# Minibinder edits against a bacterial sulfurtransferase

Target sulfurtransferase: MPFTEISVTDAYQFLADDPSAVLIDVRTPEEWTQIGVPTLESIGKRVRFATWTWFGTGERNPNFLAEATEGLDAETPLLFLCRSGARSQGAASVAEAAGFGTTYNVTQGFEGGPGAAGWKHAGLPWTQG

Starting binder: DDDDADDDDDDDYQFARYVRLIRLARRGGNREVAREILRIMERNFSDPWYRDQLRRYFRRYFQ

Here is the predicted structure of the unmutated complex.
Amino acid sequence: MPFTEISVTDAYQFLADDPSAVLIDVRTPEEWTQIGVPTLESIGKRVRFATWTWFGTGERNPNFLAEATEGLDAETPLLFLCRSGARSQGAASVAEAAGFGTTYNVTQGFEGGPGAAGWKHAGLPWTQG
Amino acid sequence: DDDDADDDDDDDYQFARYVRLIRLARRGGNREVAREILRIMERNFSDPWYRDQLRRYFRRYFQ
């Protein structure tokens, strides 16, 4: 696999430890506004937002890569977060194929699933967006 | 023939829906989410009428 899987707690620690690392939330505007978003102000960072697939239709955002990586060089570590890990796996694969050598899929996502707490429920910082 | 089947009507509905999402983002205080939703709207609603509505309605995000 060209990307690395990482837990939400390890992702937060990685973001805290590496000033260059970027968290990219690839969910939809509906999810950001109605469910909430992670926050990184506690460690001096901002979360980047770039939708992978649209709500309702499920169609791929053709501008995803450009939006997700705008202004970032290929050495930037990228951590991709979606609801529960599936969309962010695709996002991480596309970024790796585009030349980003350090990419992570945050496998528990924002909301998690049965048996796995996501970012929102793991005691990590978030807000209603 | 279906006189009510117009792509413009669907665009109006989707535009109004995105306006509600920006209002939610403003209430939550997350300017980065609001900025991204505006960027999505600018790309998906290219008609100048919609762009004018965005400038009038969300002027503080452009200042």
């Amino acid at each position: 696999m060209p990307f690395t899987e990482i837990s939400v707690t390890d992702a937060y620690q990685f973001l805290a430890d590496d000033p260059s690392a970027v968290l990219i939330d690839v969910r939809t505007p509906e999810e950001w506004t109605q469910i909430g978003v992670p926050t990184l102000e506690s460690i001096g960072k901002r979360v980047r937002f770039a939708t992978w697939t649209w709500f309702g239709t499920g169609e791929r955002n053709p501008n995803f890569l450009a939006e997700a990586t705008e202004g970032l060089d290929a050495e930037t570590p990228l951590l991709f977060l979606c609801r529960s890990g599936a969309r962010s796996q695709g996002a991480a694969s596309v970024a790796e194929a585009a030349g980003f050598g350090t990419t992570y899929n945050v496998t528990q996502g924002f909301e998690g699933g049965p048996g796995a707490a996501g970012w929102k429920h793991a005691g990590l910082p978030w807000t209603q967006g | 023939d279906d006189d009510d089947a117009d792509d413009d009507d669907d665009d109006d509905y989707q535009f109004a829906r995105y306006v509600r999402l920006i209002r939610l983002a403003r209430r939550g205080g997350n300017r980065e989410v609001a900025r991204e939703i505006l960027r999505i709207m600018e790309r998906n609603f290219s008609d100048p009428w919609y762009r004018d509505q965005l400038r009038r309605y969300f002027r503080r995000y452009f200042q």

The binder meets the target with two helices. The first lies against target Pro29, Glu30 and Thr33. The second covers a hydrophobic patch of target Pro29, Trp32, Phe49 and Trp54, bordered by the charged Arg46, Glu67 and Glu70. All structures and binding effects here are computed, not measured, and may be mistaken.

## The first helix and the loops

Round 1 puts phenylalanine in place of Leu21, methionine in place of Asn30 and proline in place of Ser46. Leu21 rests on target Pro29, Glu30 and Thr33, Asn30 only grazes the target, and Ser46 has no lasting contact. Predicted affinity is much higher, and this becomes the running best. Phe21 covers target Pro29 and Glu30, while Met30 settles against target Val37 and Thr127. Both plausibly bury more nonpolar surface, though no single edit can take the credit.

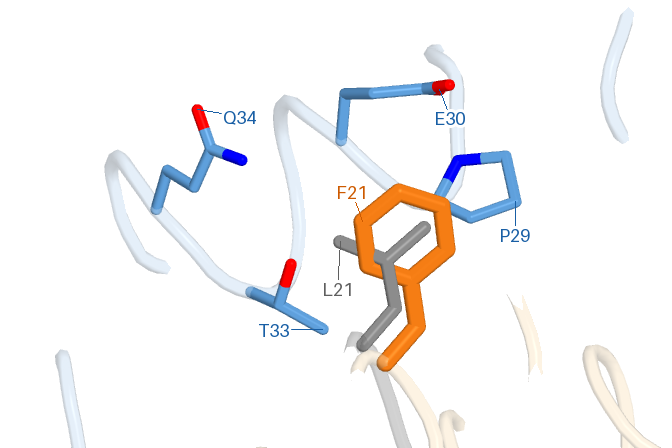
Phenylalanine (orange) in place of Leu21 (gray), with target Pro29, Glu30 and Thr33 (blue). Here and below, any dashes link polar atoms that lie close in one sampled model; the text counts only contacts that most of the models share.

Round 2 places arginine at both Asp12, which has no target partner, and Leu24, which touches target Thr33. The design ranks higher, and both edits carry forward. Arg24 keeps the Thr33 contact, and binder Met30 gains target Gly129. Arginine may suit a partly exposed position, or the pair may ease repulsion along the binder's acidic opening stretch.

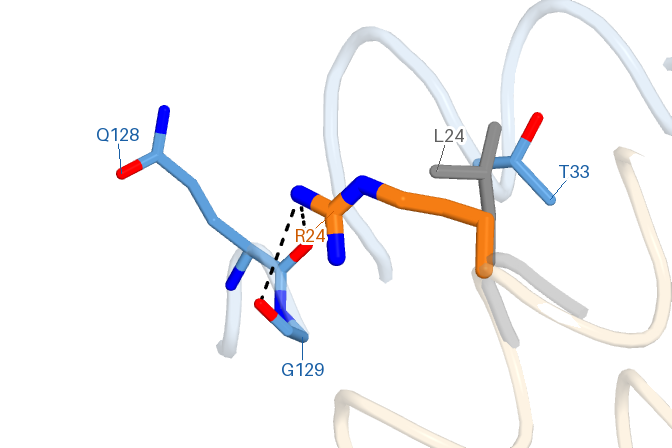
Arginine in place of Leu24, with target Thr33, Gln128 and Gly129.

Round 3 tries lysine in place of Phe21, histidine in place of Arg24 and aspartate in place of Val33. Phe21 covers target Pro29, Glu30 and Thr33, Arg24 shares Thr33, and Val33 sits against target Trp32 and Phe49. The set is expected to hurt greatly. No reliable complex emerges, perhaps because two nonpolar contacts now carry charges that are costly to bury.

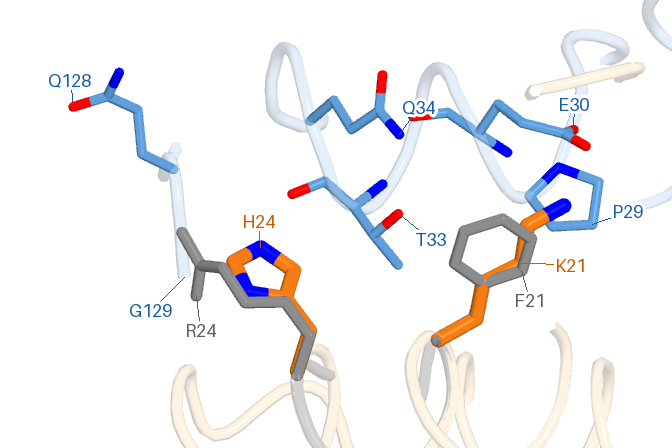
Lysine in place of Phe21 and histidine in place of Arg24, overlaid on the earlier pose by target Pro29, Glu30 and Thr33.

Round 4 has glutamate in place of Arg17, which forms a salt bridge with target Glu30, and leucine in place of Gly28, which brushes target Gly129. Predicted affinity is about unchanged, and neither edit is kept. Glu17 meets target Phe55, and Leu28 meets target Gln128 and Gly129. The new packing may offset the loss of the bridge and of binder Met30's contact with target Val37.

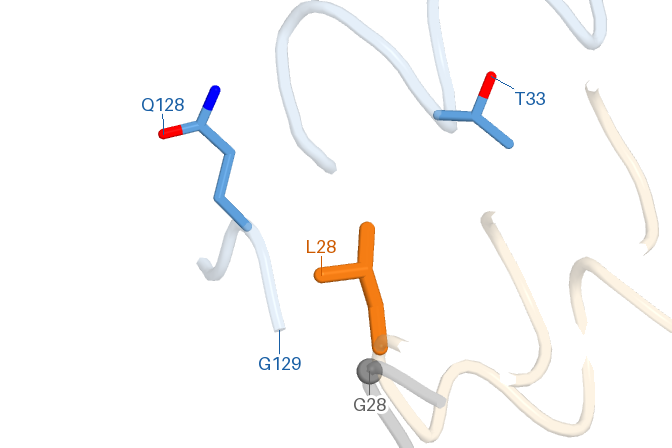
Leucine in place of Gly28, with target Thr33, Gln128 and Gly129.

Round 5 puts methionine in place of Phe21, asparagine in place of Ala25 and leucine in place of Ile37. On the target, Phe21 covers Pro29, Glu30 and Thr33, Ala25 skims Thr33, and Ile37 touches Pro29 and Trp32. The variant ranks lower. Met21 and Leu37 keep those partners and Asn25 hydrogen-bonds to Thr33, but binder Ile40 loses target Pro29. The fit around that proline may be poorer.

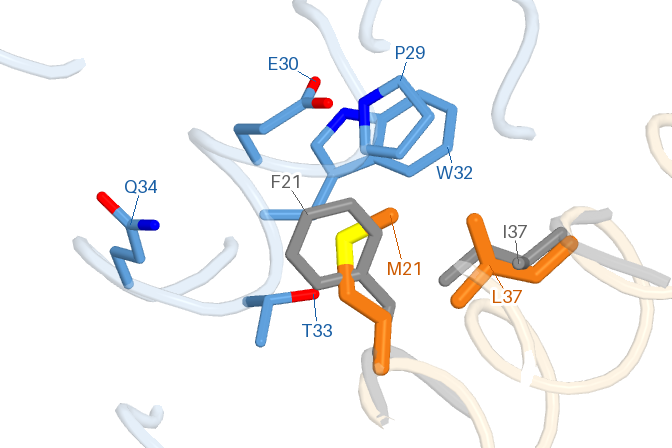
Methionine in place of Phe21 and leucine in place of Ile37, with target Pro29, Glu30 and Trp32.

Round 6 combines asparagine in place of Arg23, which has no stable contact, with leucine in place of Gly28, near target Gly129. Predicted affinity is lower. Leu28 takes over Gly129 from binder Met30, which gains target Gln128, and binder Ile37 loses target Trp32. Since Leu28 is tolerated in round 4, asparagine's weak helix preference may contribute.

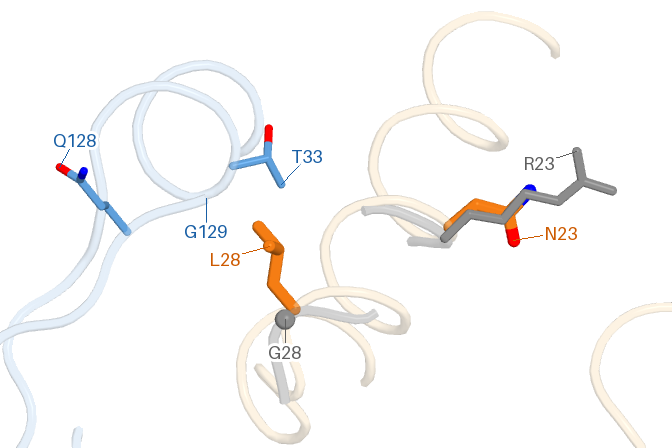
Leucine in place of Gly28 and asparagine in place of Arg23, with target Gln128 and Gly129.

## The hydrophobic patch and its charged border

Round 7 brings tyrosine in place of Val33, arginine in place of Glu36 and tyrosine in place of Arg39. Val33 and Glu36 lie on target Trp32 and Phe49, while Arg39 touches target Glu67 and pairs with Glu70. The design ranks far lower and cannot be placed with confidence. Tyrosine may be too bulky for valine's space, and it cannot replace Arg39's charge.

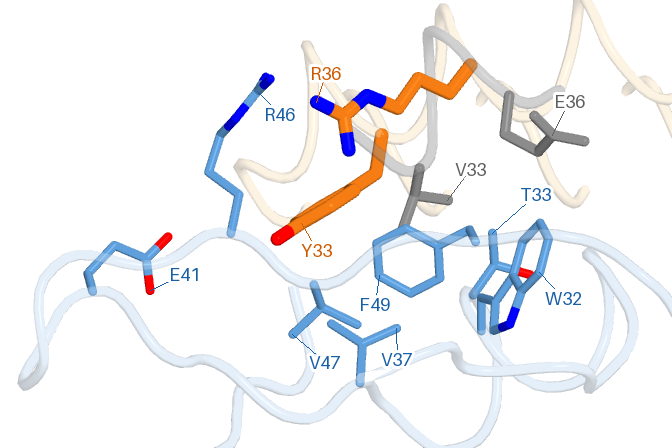
Arginine in place of Glu36 and tyrosine in place of Val33, with target Trp32, Arg46 and Phe49.

Round 8 uses proline in place of Gly28, aspartate in place of Glu32 and threonine in place of Ile40. Gly28 brushes target Gly129, Glu32 pairs with target Arg46 and touches Phe49, and Ile40 contacts target Pro29 and Trp54. Predicted affinity is far lower, with no dependable binding geometry. Proline could distort the helix end, and the two shorter side chains may fall short of their partners.

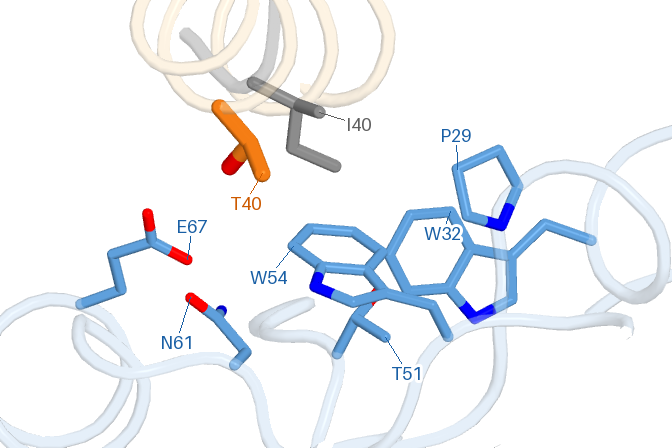
Threonine in place of Ile40, overlaid on the earlier pose by target Pro29, Thr51 and Trp54.

Round 9 puts phenylalanine in place of Tyr18, arginine in place of Phe21 and methionine in place of Glu36. On the target, Tyr18 grazes Pro29 and Trp54, Phe21 covers Pro29, Glu30 and Thr33, and Glu36 lies on Trp32 and Phe49. These edits are expected to hurt severely, and the binder's placement is uncertain. As in round 3, a charge at binder position 21 is a suspect, though never tested alone.

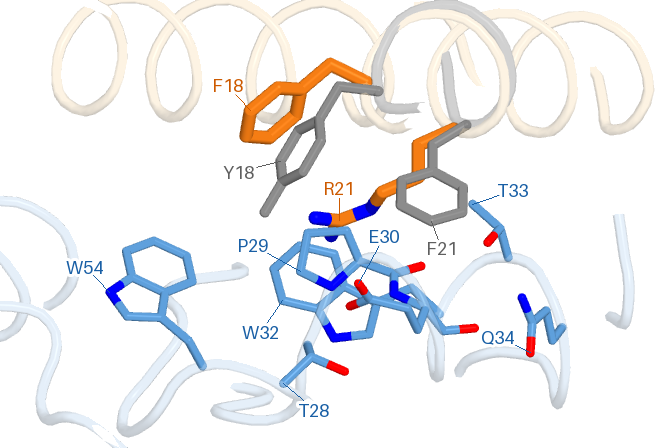
Arginine in place of Phe21 and phenylalanine in place of Tyr18, overlaid on the earlier pose by target Pro29, Glu30 and Trp54.

Round 10 tries phenylalanine in place of Ala25, lysine in place of Glu36 and tyrosine in place of Arg39. Ala25 skims target Thr33, Glu36 lies on target Trp32 and Phe49, and Arg39 pairs with target Glu70. The variant ranks far lower. There is no trustworthy complex to inspect, but crowding near Thr33 and the missing salt bridge are plausible causes.

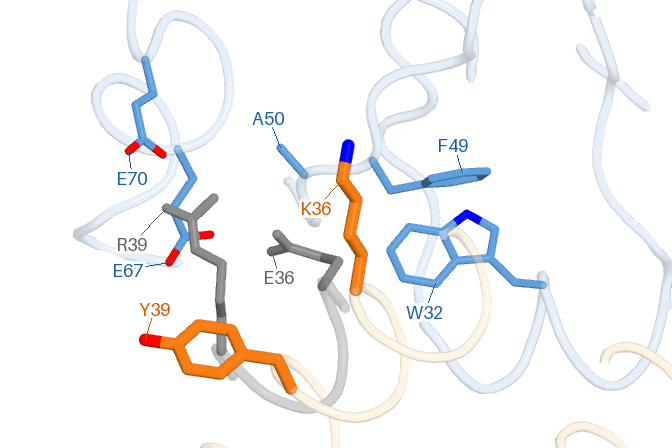
Lysine in place of Glu36 and tyrosine in place of Arg39, with target Phe49, Glu67 and Glu70.

Round 11 has leucine in place of Phe21, histidine in place of Arg39 and methionine in place of Ile40. Phe21 and Ile40 both touch target Pro29, and Arg39 reaches target Glu67 and Glu70. Predicted affinity is much lower. Leu21 keeps the ring's partners and Met40 adds target Trp32, but His39 holds no contact and binder Glu32 loses target Phe49. Losing the salt bridge and the aromatic ring probably outweighs the added packing.

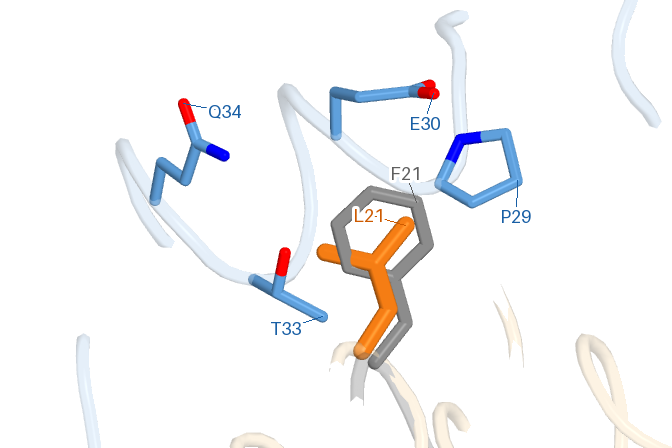
Leucine in place of Phe21, with target Pro29, Glu30 and Thr33.

Round 12 pairs leucine in place of Gly28, beside target Gly129, with aspartate in place of Ile40, which rests on target Pro29 and Trp54. The pair is expected to hurt greatly, and no convincing complex is modelled. This version of the binder may depend heavily on Ile40's nonpolar contact.

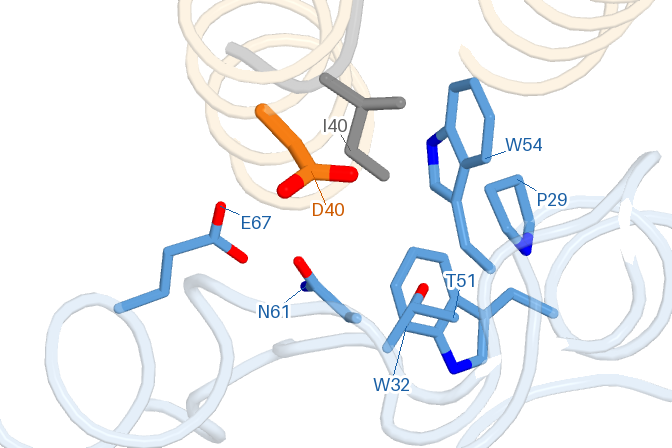
Aspartate in place of Ile40, with target Pro29, Trp54 and Glu67.

## Around the target's Trp54 loop and Glu67

Round 13 puts tyrosine in place of Gln14, leucine in place of Ile22 and glutamine in place of Asn44. Gln14 and Ile22 have no regular target partner, and Asn44 just reaches target Trp54. The design ranks higher and becomes the running best. Tyr14 lies on target Phe55 and Gly56, Gln44 meets Trp54, and binder Arg17 and Tyr18 also gain Phe55. Broader coverage of this aromatic loop is the likely benefit.

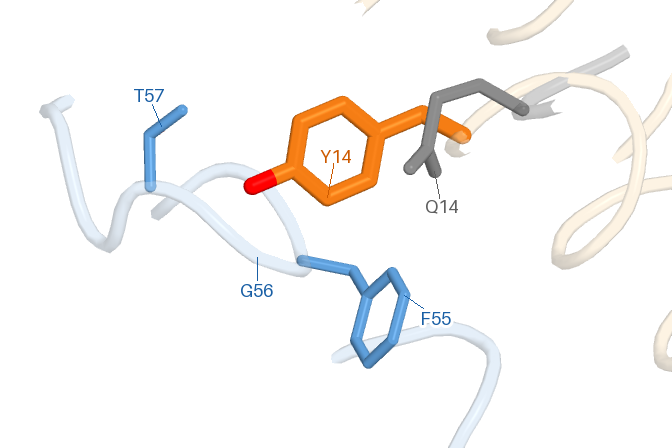
Tyrosine in place of Gln14, with target Phe55, Gly56 and Thr57.

Round 14 tries alanine in place of Glu36 and aspartate in place of Ile40. Glu36 lies on target Trp32 and Phe49 near the like-charged Glu67, and Ile40 now touches target Pro29, Trp32, Thr51 and Trp54. The ranking holds about level, so the running best stays. Ala36 keeps both aromatic partners. Asp40 sits near Glu67, retains Trp54 and hydrogen-bonds to Thr51, while binder Arg39 switches from target Glu70 to Glu67. Removing one acid near Glu67 may compensate for adding another.

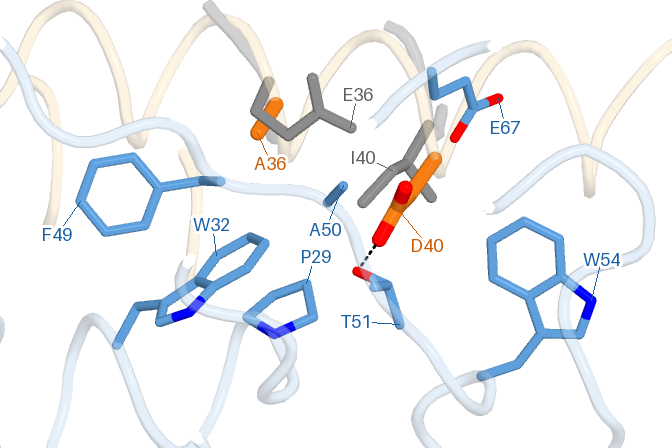
Aspartate in place of Ile40 and alanine in place of Glu36, with target Trp32, Thr51 and Glu67.

Round 15 again has aspartate in place of Ile40 on the hydrophobic patch, now with glutamate in place of the noncontacting Asp1 and leucine in place of Gly28, by target Gly129. Predicted affinity is lower. Asp40 makes the same contacts as in round 14, and Leu28 rests on Gly129. Binder Glu36 remains this time, so two acids near target Glu67 may explain the difference.

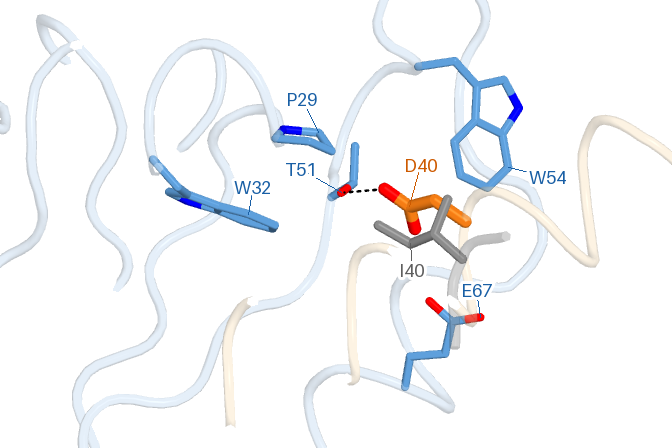
Aspartate in place of Ile40, with target Thr51, Trp54 and Glu67.

Round 16 puts proline in place of Glu36, on target Trp32 and Phe49, and lysine in place of Arg39, the partner of target Glu70. The variant ranks far lower. Both new residues keep those contacts, yet binder Tyr14 and Tyr18 lose target Phe55. Proline probably strains the second helix and shifts how the binder sits.

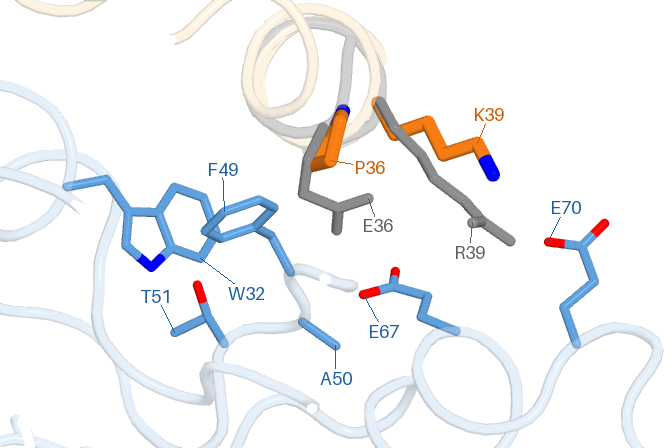
Proline in place of Glu36 and lysine in place of Arg39, with target Trp32, Phe49 and Glu70.

Round 17 brings serine in place of Tyr14, which covers target Phe55 and Gly56, and valine in place of Arg43, which pairs with target Glu67. The edits are expected to make little difference and are not kept. Ser14 loses touch with the target, while Val43 meets target Trp54. One nonpolar contact may make up for the other, or neither position may matter much.

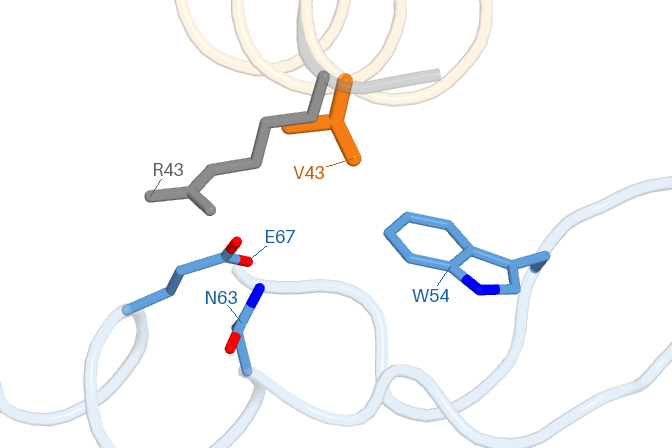
Valine in place of Arg43, with target Trp54, Asn63 and Glu67.

Round 18 uses isoleucine in place of Asp3, proline in place of Asp9 and glutamate in place of Arg17. Of these, only Arg17 engages the target, at Glu30 and Phe55. Predicted affinity is about the same, and the running best stands. Glu17 keeps Phe55 without the salt bridge, suggesting, alongside round 4, that this bridge is dispensable.

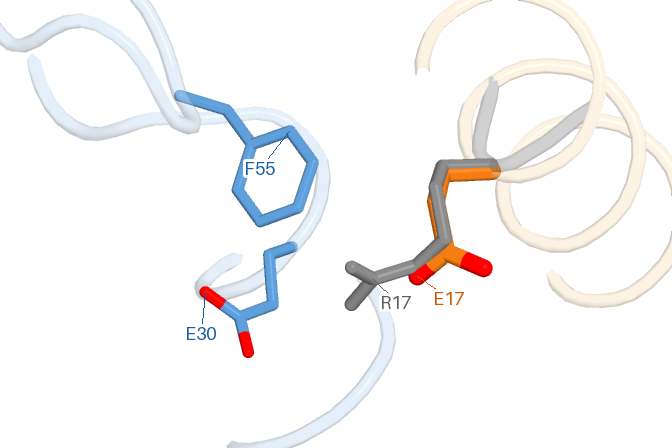
Glutamate in place of Arg17, with target Glu30 and Phe55.

## The whole interface

The best design overall carries the edits of rounds 1, 2 and 13. It ranks far higher than the start, and its interface is predicted with confidence.

Final binder: DDDDADDDDDDRYYFARYVRFLRRARRGGMREVAREILRIMERQFPDPWYRDQLRRYFRRYFQ

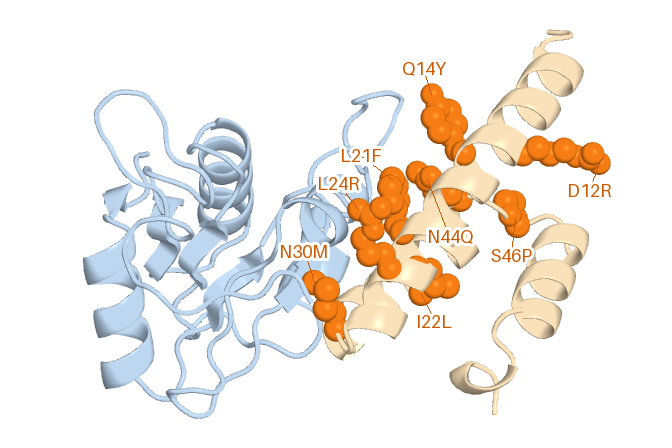
The final complex, with the target pale blue, the binder pale orange and side chains that differ from the start as orange spheres.

The predictions favor a nonpolar center, with binder Phe21 over target Pro29 and the branched Val33, Ile37 and Ile40 against target Trp32, Phe49 and Trp54. Around it, they favor binder Met30 by target Val37, binder Arg24 by target Thr33, and binder Tyr14, Tyr18 and Gln44 along the target's Trp54 loop. At the border, the favored designs keep an acid at binder position 32 facing target Arg46 and arginine at 39 facing the target's glutamates. The salt bridges from binder Arg17 and Arg43 appear replaceable.

The predictions disfavor designs with a charge at binder position 21, a charge or a large ring at 33, a neutral ring at 39, or proline within the second helix. Aspartate at 40 breaks even only when alanine also replaces Glu36. Every round combines edits, so these preferences for individual positions remain inferences.